# A nanobody against a Moraxella restriction endonuclease subunit S

The surface this nanobody covers is mostly helical, a mixture of aromatic, small and charged side chains bordered by loops. It belongs to restriction endonuclease subunit S from Moraxella, shown here as what may be a single domain. All the structures and binding outcomes that follow come from computation, and none from measurement.

Target sequence: MWLTLDDVADLTKGKHCQKTDGNIPIIGSGKKPTGYTDKANTGDDTVTISIRGTVGKIYRWREPIWASETCLVINPKPMIFKDYLYHYLKKHEHEIQEFHNCQTIVEMDMNRLRKLPVFVPDRYTQADIVADLERLALDISHIDKKIKAVNSLSNAMTASLLNFERVGA

Starting nanobody: QVQLVESGGGLVQAGGSLRLSCAASGSAISRLAVGWYRQAPGKQRDFLAVILRRGDTVYADSVKGRFTISRDNAKNTAYLQMNSLKVEDTAVYYCAAQLRRTDPELYWGQGTQVTVSS

A model of the two together, with the target as the first chain:
């Protein structure tokens, strides 16, 4: 069944927050926190969309955050699993990044975002797709670890084999 | 053709536990995604849990931590263990199965009544 993003999730703009010595990251439009504070305005495992700066970028935060006014918190409704919606949004990230007003300060076109078509299959199909994608992600992670290990070995062997010193010449 | 028969419903006090069974026939249960829905009077049918063919389990947020889905391939039966039951868990509980991801509709059981009294 085809629905819109507005049909399947509540979209909540973040709020300004003053920095403190706390441990809760303040999340703006980028991957790095802009600061830290004492309070969260989200729970665990939150999906955000940047609405200024790198407009349309999709992030997922495993721990509680303070979402600032430059990002949008995506709260799934009961018909859709968060994992499925996250993967769906990541698949369409490049399209979503085109939803901007092309003005001096680039901002998200909220009307286009709310109307983004979202395919919502039955819950069994959503779960099955997520399970397959997570198995692939684990396989990729294992391959990446092997690549890093081989690269480290190659660098160490190269350094050892080409370690010449100016001695007795 | 897959057929599903639920059992184990009944009356239980709040805070109690109940285990529902779903006996499958017409296919090995290991070839199915099998799960549970419930429907209270006047409400839409709600997803609860599914166990996928490879054994992965997924739960609705409303029952996570209280309900556990499992299956016994030798008995061709899926189970829903329901703990810490509340009055709002009162509903008809349906077993449902999917043979192929591309199937447009689930196979449904007849339903079993669960009533939680205060």
């Amino acid at each position: 069944m085809w629905l819109t993003l507005d049909d399947v999730a509540d979209l909540t703009k973040g709020k300004h927050c003053q920095k403190t010595d706390g441990n809760i990251p303040i999340i703006g439009s980028g991957k790095k926190p802009t600061g830290y504070t004492d309070k969260a305005n989200t729970g665990d495992d939150t999906v955000t969309i940047s609405i200024r700066g790198t407009v349309g970028k999709i992030y997922r935060w495993r721990e509680p955050i303070w979402a600032s006014e430059t990002c949008l918190v995506i709260n799934p409704k009961p018909m859709i699993f968060k994992d499925y919606l996250y993967h769906y949004l990541k698949k369409h990230e490049h399209e979503i990044q085109e939803f901007h007003n092309c003005q001096t300060i680039v901002e998200m076109d909220m009307n286009r975002l709310r109307k983004l078509p979202v395919f919502v299959p039955d819950r069994y199909t959503q779960a099955d797709i997520v399970a397959d994608l997570e198995r692939l992600a684990l396989d990729i992670s294992h391959i990446d670890k092997k690549i890093k290990a081989v690269n480290s070995l190659s660098n160490a062997m190269t350094a050892s084999l080409l370690n010449f010193e100016r001695v007795g010449a | 053709q897959v057929q599903l028969v639920e059992s184990g419903g009944g009356l239980v006090q709040a805070g109690g536990s109940l285990r529902l069974s779903c006996a499958a026939s017409g296919s090995a249960i290991s070839r199915l995604a099998v799960g549970w829905y419930r429907q209270a009077p006047g409400k839409q049918r709600d997803f609860l849990a599914v166990i996928l063919r490879r054994g992965d389990t997924v739960y609705a947020d409303s029952v996570k931590g209280r309900f556990t889905i499992s299956r016994d391939n030798a008995k061709n039966t899926a189970y829903l263990q329901m703990n810490s039951l509340k009055v709002e868990d009162t509903a008809v509980y349906y077993c449902a199965a999917q043979l192929r991801r591309t199937d447009p509709e689930l196979y449904w059981g007849q339903g079993t009544q669960v009533t939680v009294s205060s």

Numbering runs sequentially along each chain, with no antibody scheme. At the start, the target's Tyr124 is surrounded by nanobody residues from the framework and all three CDRs, the binding loops. Every substitution below is in the nanobody, and each variant is compared with the current lead, initially the starting design.

1. What happens with Gly35→Tyr in CDR1 and Gln98→Asn in CDR3? The pair is predicted to be severely damaging, and no reliable complex emerges. The Gly35 backbone hydrogen-bonds to the target's Tyr124, so a ring here may crowd that tyrosine. Asparagine may also be too short for Gln98's hydrogen bonds to the target's Asp122 and Thr125.

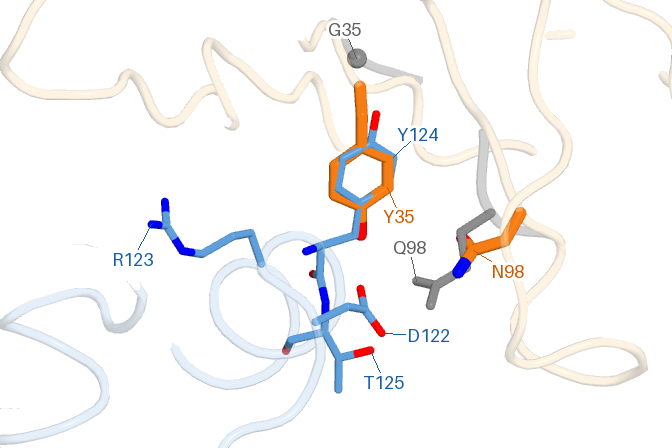
Gln98→Asn and Gly35→Tyr are overlaid on the lead's pose near target Asp122, Tyr124 and Thr125, with old side chains gray, new ones orange and target residues blue. Dashes in these pictures mark polar contacts in a single prediction; the text goes by what most predictions agree on, which may be fewer bonds.

2. How does CDR2 take Val50→Leu, Arg54→Glu and Asp56→Trp? The prediction is that they are damaging. Trp56 gains contact with the target's Val130, Ala131 and Glu134, but position 54 merely trades a like-charge neighbour, target Arg135, for another, Asp128. Leu50 still meets target Tyr124, while the nanobody's Tyr37 and Phe47 lose it and Arg53 loses its salt bridge to Asp128. The gains at the edge apparently cannot cover these losses.

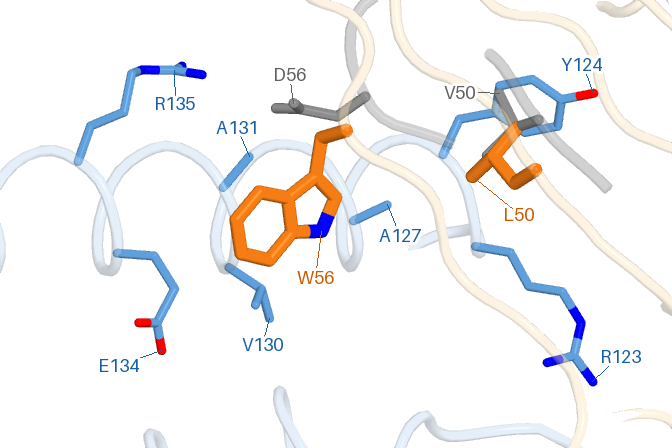
Asp56→Trp and Val50→Leu appear with target Tyr124, Val130, Ala131 and Glu134.

3. Suppose we combine Val58→Leu in CDR2 with Ala97→Phe and Leu106→Phe in CDR3? Heavy damage is predicted, and the binding geometry becomes uncertain. Val58 lies against the target's Phe81 and Ala127, Leu106 touches its Tyr124, and Ala97 grazes that same ring. Added bulk may overfill the space around the tyrosine.

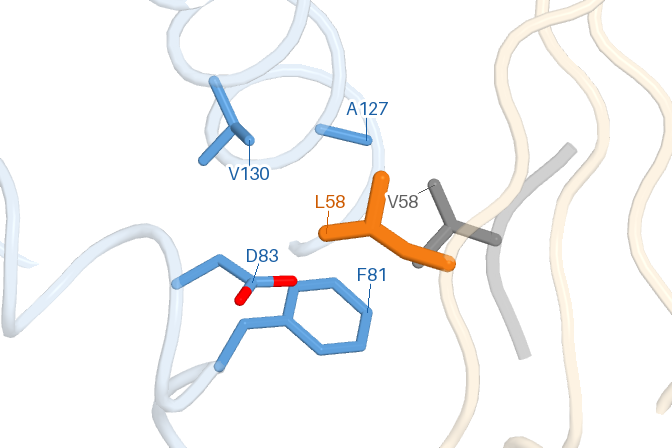
Val58→Leu is shown beside target Phe81, Ala127 and Val130.

4. What of Leu52→Met and Tyr59→Leu in CDR2, with Arg101→Asp in CDR3? This set is predicted to be very damaging, with no dependable placement. Leu52 rests on the target's Ala127 and Asp128, and Tyr59 only skims its Phe81. Charge reversal is a plausible cause, since Arg101 forms salt bridges with target Asp128 and Asp132, which should repel an aspartate.

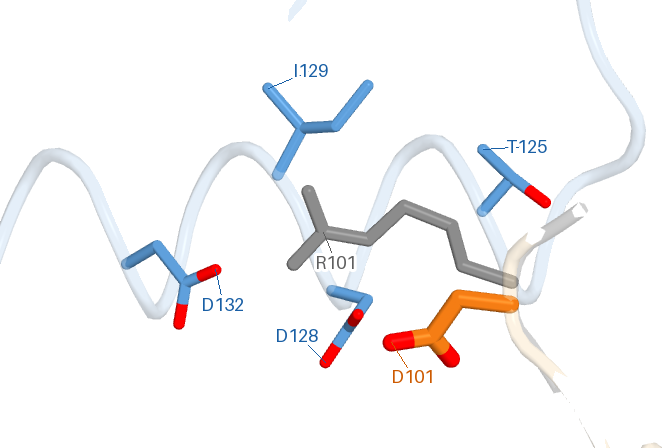
Arg101→Asp is overlaid on the lead's pose near target Thr125, Asp128 and Asp132.

5. How do Val50→Ala and Arg54→Gly fare? They are predicted to be severely damaging, and the model cannot settle on a complex. Alanine would offer target Tyr124 less surface than valine. Glycine removes a like charge beside target Arg135, but also the packing against it, and may loosen CDR2.

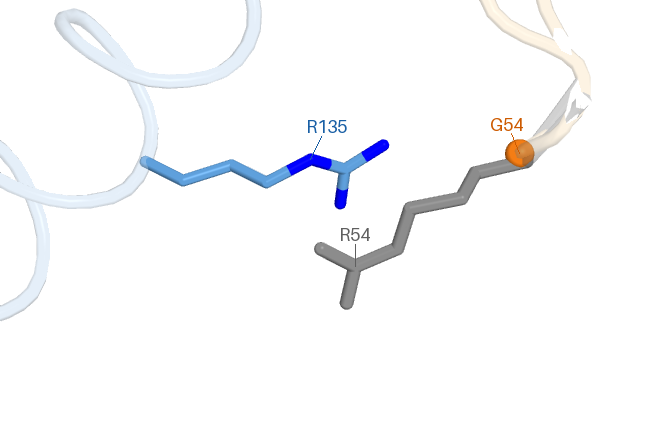
Arg54→Gly is overlaid on the lead's pose beside target Arg135.

6. What follows from Tyr59→Leu with Ala97→Pro? The predicted effect is strongly damaging, leaving no trustworthy arrangement. The original residues only brush the target's Phe81 and Tyr124, respectively, so contacts explain little. Proline might distort the backbone next to Ala96, which hydrogen-bonds to that tyrosine.

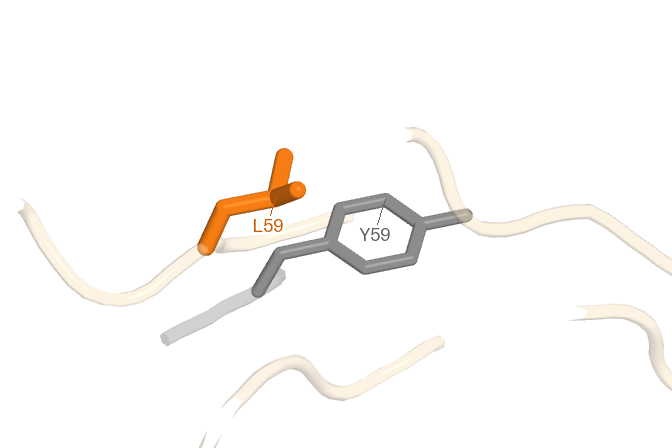
Tyr59→Leu is shown with no target residue near enough to draw.

7. And Val34→Thr in CDR1 with Arg54→Gly? This pairing is predicted to be highly damaging and yields no credible complex. Val34 hardly meets target Tyr124, though a polar replacement could unsettle the fold. Glycine at 54 has now accompanied a large loss with different partners, which casts suspicion on giving up Arg54's contact with target Arg135.

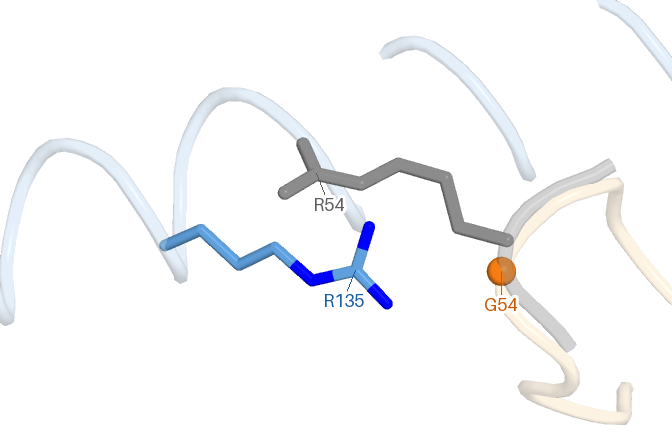
Arg54→Gly appears next to target Arg135.

8. What do Tyr59→Pro and Gln98→Arg bring? They are predicted to be advantageous, and this variant becomes the current lead. Arg98 retains the contact with target Tyr124 and the hydrogen bond to Thr125, while turning the hydrogen bond with Asp122 into a salt bridge. That charge pairing is the likelier benefit, as Pro59, like tyrosine, only skims target Phe81. Elsewhere, the nanobody's Asp56 settles against Ala131, while Phe47 loses Tyr124, Arg53 its bridge to Asp128, and Arg101 its contact with Thr125.

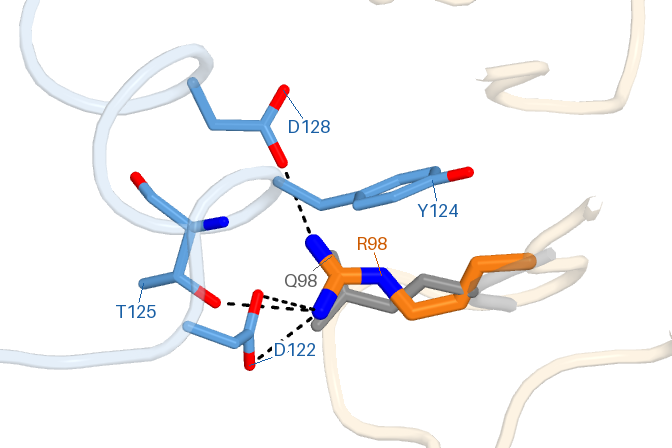
Gln98→Arg is shown with target Asp122, Tyr124, Thr125 and Asp128.

9. What if Arg98→Gln is paired with Ala97→Phe? The result is predicted to be damaging. Gln98 touches target Tyr124 but lacks arginine's links to Asp122 and Thr125, and Phe97 grazes the tyrosine just as alanine does. Pro59 is still present, which supports arginine's importance, although Phe97 may share the blame.

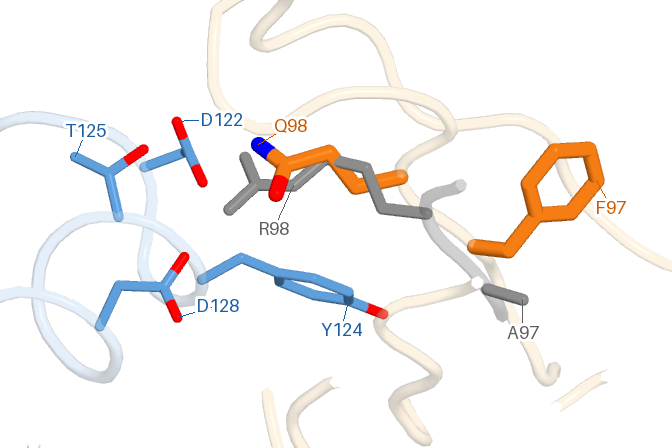
Arg98→Gln and Ala97→Phe appear near target Asp122, Tyr124 and Thr125.

10. Where do Leu52→Tyr, Asp56→Met and Leu106→Val take us? To a change predicted to be severely damaging, with the nanobody's position unresolved. Methionine cannot keep the salt bridge that Asp56 makes to target Arg135 in the current lead. Tyrosine may fit poorly over the target's Ala127 and Asp128, and valine may fall short of its Tyr124.

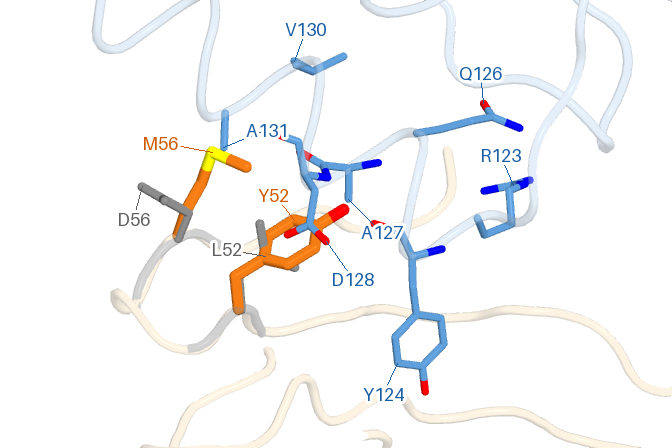
Leu52→Tyr and Asp56→Met are overlaid on the lead's pose near target Ala127, Asp128 and Ala131.

11. How about Ala33→Thr in CDR1, Arg54→Gly and Arg98→Ser? Together they are predicted to be very damaging, and no convincing complex forms. Serine lacks the length and charge for a salt bridge to target Asp122. Threonine may crowd Ala33's contact with target Tyr124, and glycine again removes the side chain lying against Arg135.

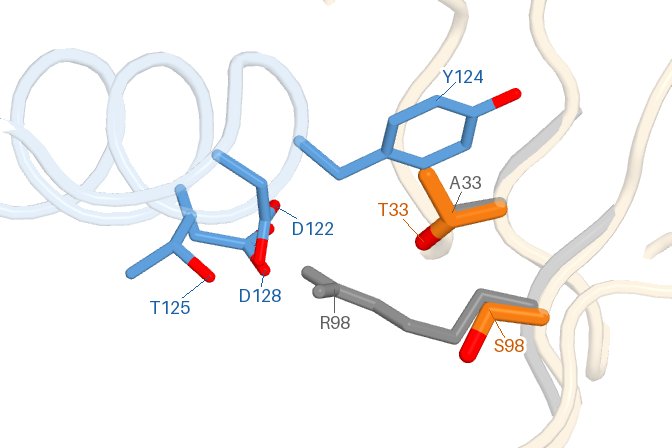
Arg98→Ser and Ala33→Thr are overlaid on the lead's pose near target Asp122, Tyr124 and Thr125.

12. What comes of Leu52→Asn, Arg54→Trp and Val58→Ile? The model predicts that they are heavily damaging. Trp54 keeps contact with target Arg135 without the like charge, and Ile58 still meets Phe81 and Ala127. Asn52, however, only brushes the target helix where leucine sits against Ala127 and Asp128, so lost packing there is the most visible explanation.

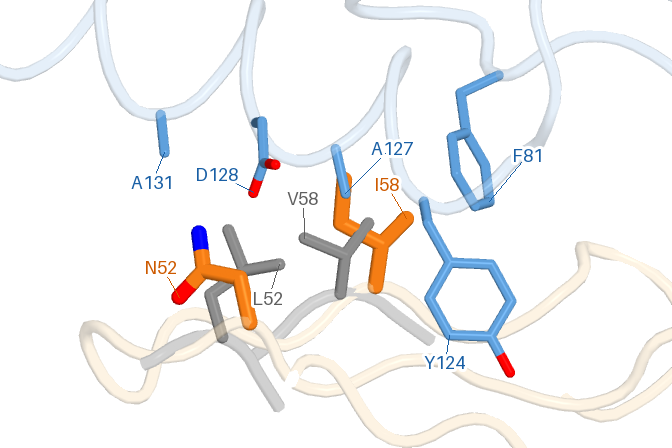
Val58→Ile and Leu52→Asn are shown with target Phe81, Ala127 and Asp128.

13. Consider Leu52→Arg, Arg98→Tyr and Leu106→Ala: how do they compare? They are predicted to be severely damaging, with no reliable docking. Arg52 could in principle pair with target Asp128, but it replaces a compact hydrophobic contact. Meanwhile, tyrosine cannot supply a charge for target Asp122, and alanine would leave Tyr124 less covered.

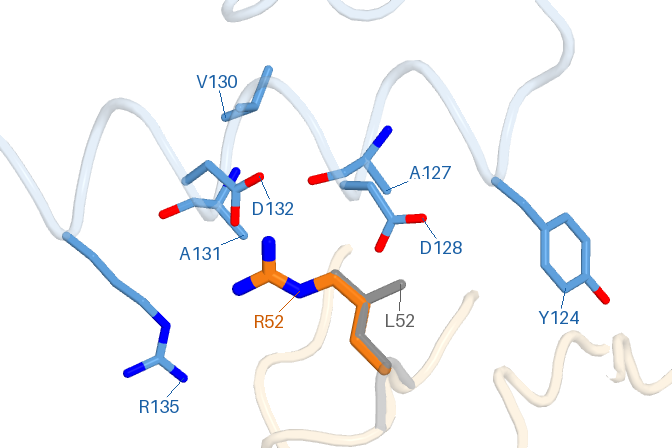
Leu52→Arg is overlaid on the lead's pose near target Ala127, Asp128 and Asp132.

14. What about Leu52→Gln with Arg98→Asn? Here the prediction is strongly damaging, and the complex is poorly defined. Neutral amides replace both the hydrocarbon over target Ala127 and the positive charge beside Asp122. Either loss could account for the result.

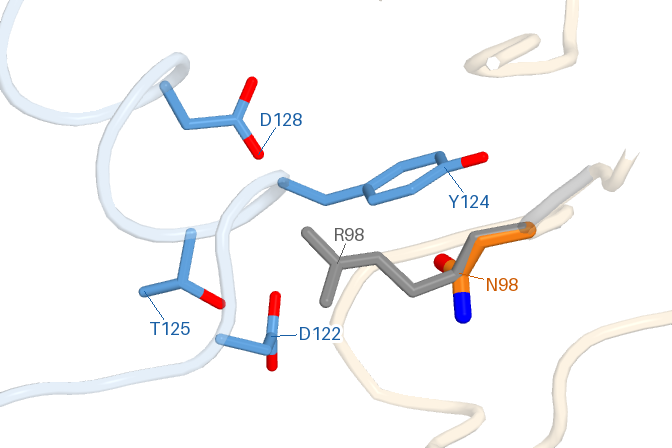
Arg98→Asn is overlaid on the lead's pose near target Asp122, Tyr124 and Thr125.

15. How do Ala28→Pro in CDR1, Val58→Phe and Pro104→Arg in CDR3 perform? The combination is predicted to be advantageous and is carried forward as the current lead. Phe58 keeps valine's contacts with the target's Phe81 and Ala127 and extends to Val130 and Ala131, a hydrophobic patch suited to a broad ring. Positions 28 and 104 make no lasting target contact before or after, so Phe58 is the likeliest contributor, though it is not tested alone.

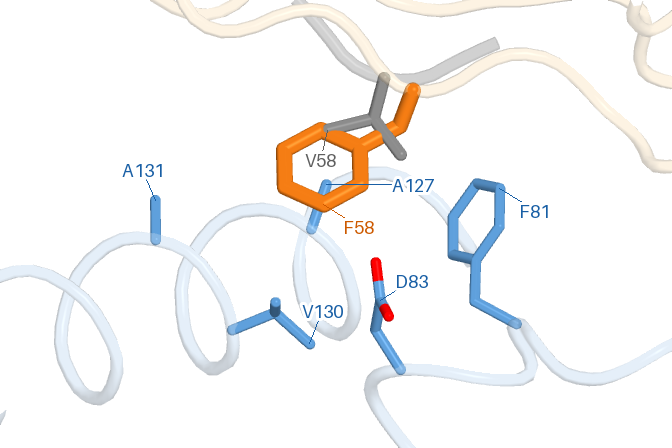
Val58→Phe appears with target Phe81, Ala127, Val130 and Ala131.

16. What is the effect of Val50→Ile with Leu52→Ser? It is predicted to be damaging. Ile50 adds target Arg123 to its Tyr124 contact. The nanobody's Tyr37 gains a hydrogen bond to Tyr124, Arg53 regains its bridge to Asp128, and Arg54 reaches Ala131. Yet Ser52 scarcely touches the helix that leucine covers, and Phe58 loses Ala131, suggesting that this packing outweighs the additions.

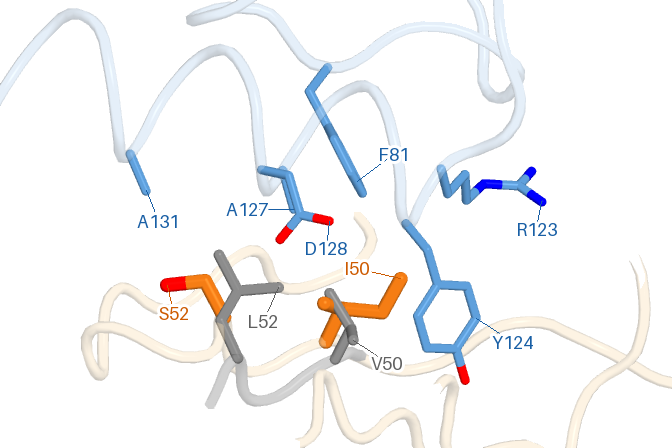
Val50→Ile and Leu52→Ser are shown with target Arg123, Tyr124, Ala127 and Asp128.

17. What do Gly35→Leu and Phe58→Leu do? Their predicted effect is damaging. Leu58 keeps the target's Phe81, Ala127 and Val130 but misses Ala131. Position 35 loses its backbone hydrogen bond to target Tyr124, as does Ala96, and the nanobody's Tyr37 and Val50 also part from that ring. Leu52 and Arg101 now touch it, and Asp61 hydrogen-bonds to the backbone of target Lys82. The shifts suggest that a side chain at 35 displaces the tyrosine from its pocket.

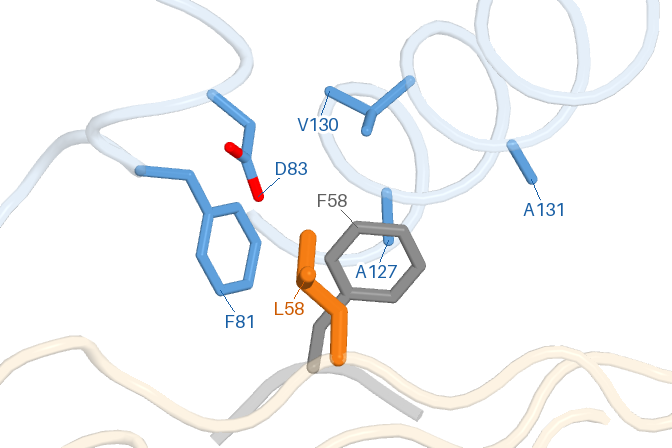
Phe58→Leu appears beside target Phe81, Ala127, Val130 and Ala131.

The best design overall is variant 15, carrying Ala28→Pro, Val58→Phe, Tyr59→Pro, Gln98→Arg and Pro104→Arg. It is predicted to bind far better than the start, with a confidently modelled interface.

Final nanobody: QVQLVESGGGLVQAGGSLRLSCAASGSPISRLAVGWYRQAPGKQRDFLAVILRRGDTFPADSVKGRFTISRDNAKNTAYLQMNSLKVEDTAVYYCAARLRRTDRELYWGQGTQVTVSS

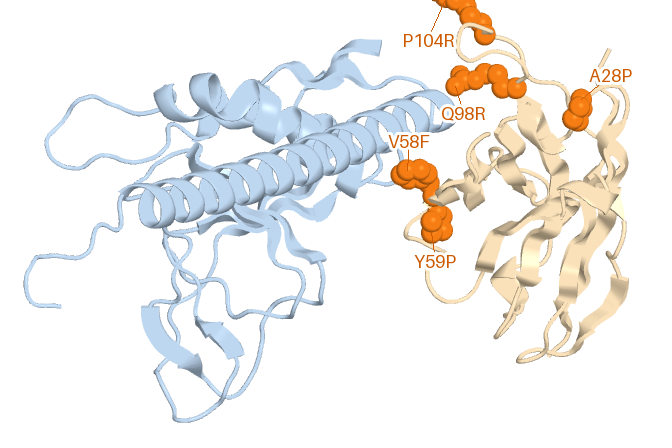
The whole final complex is shown with the target pale blue, the nanobody pale orange and the side chains that differ from the start as orange spheres.

So what does this target want? Because substitutions always come in groups, each preference is an inference. The predictions favor a close-fitting pocket for target Tyr124, lined by the nanobody's Ala33, Tyr37, Val50 and Leu106, with backbone hydrogen bonds from Gly35 and Ala96. They favor long, positive side chains facing the acidic residues: Arg98 for target Asp122 and Asp128, and Arg101 for Asp128 and Asp132. They also favor hydrophobic cover, with Leu52 over target Ala127 and Asp128, and an aromatic ring at 58 spanning Phe81, Ala127, Val130 and Ala131.

The same predictions argue against bulk at 35, a neutral residue at 98, an acid at 101 and a polar residue at 52. They favor keeping Arg54 despite its like charge with target Arg135, since every variant that replaces it is predicted to be damaging.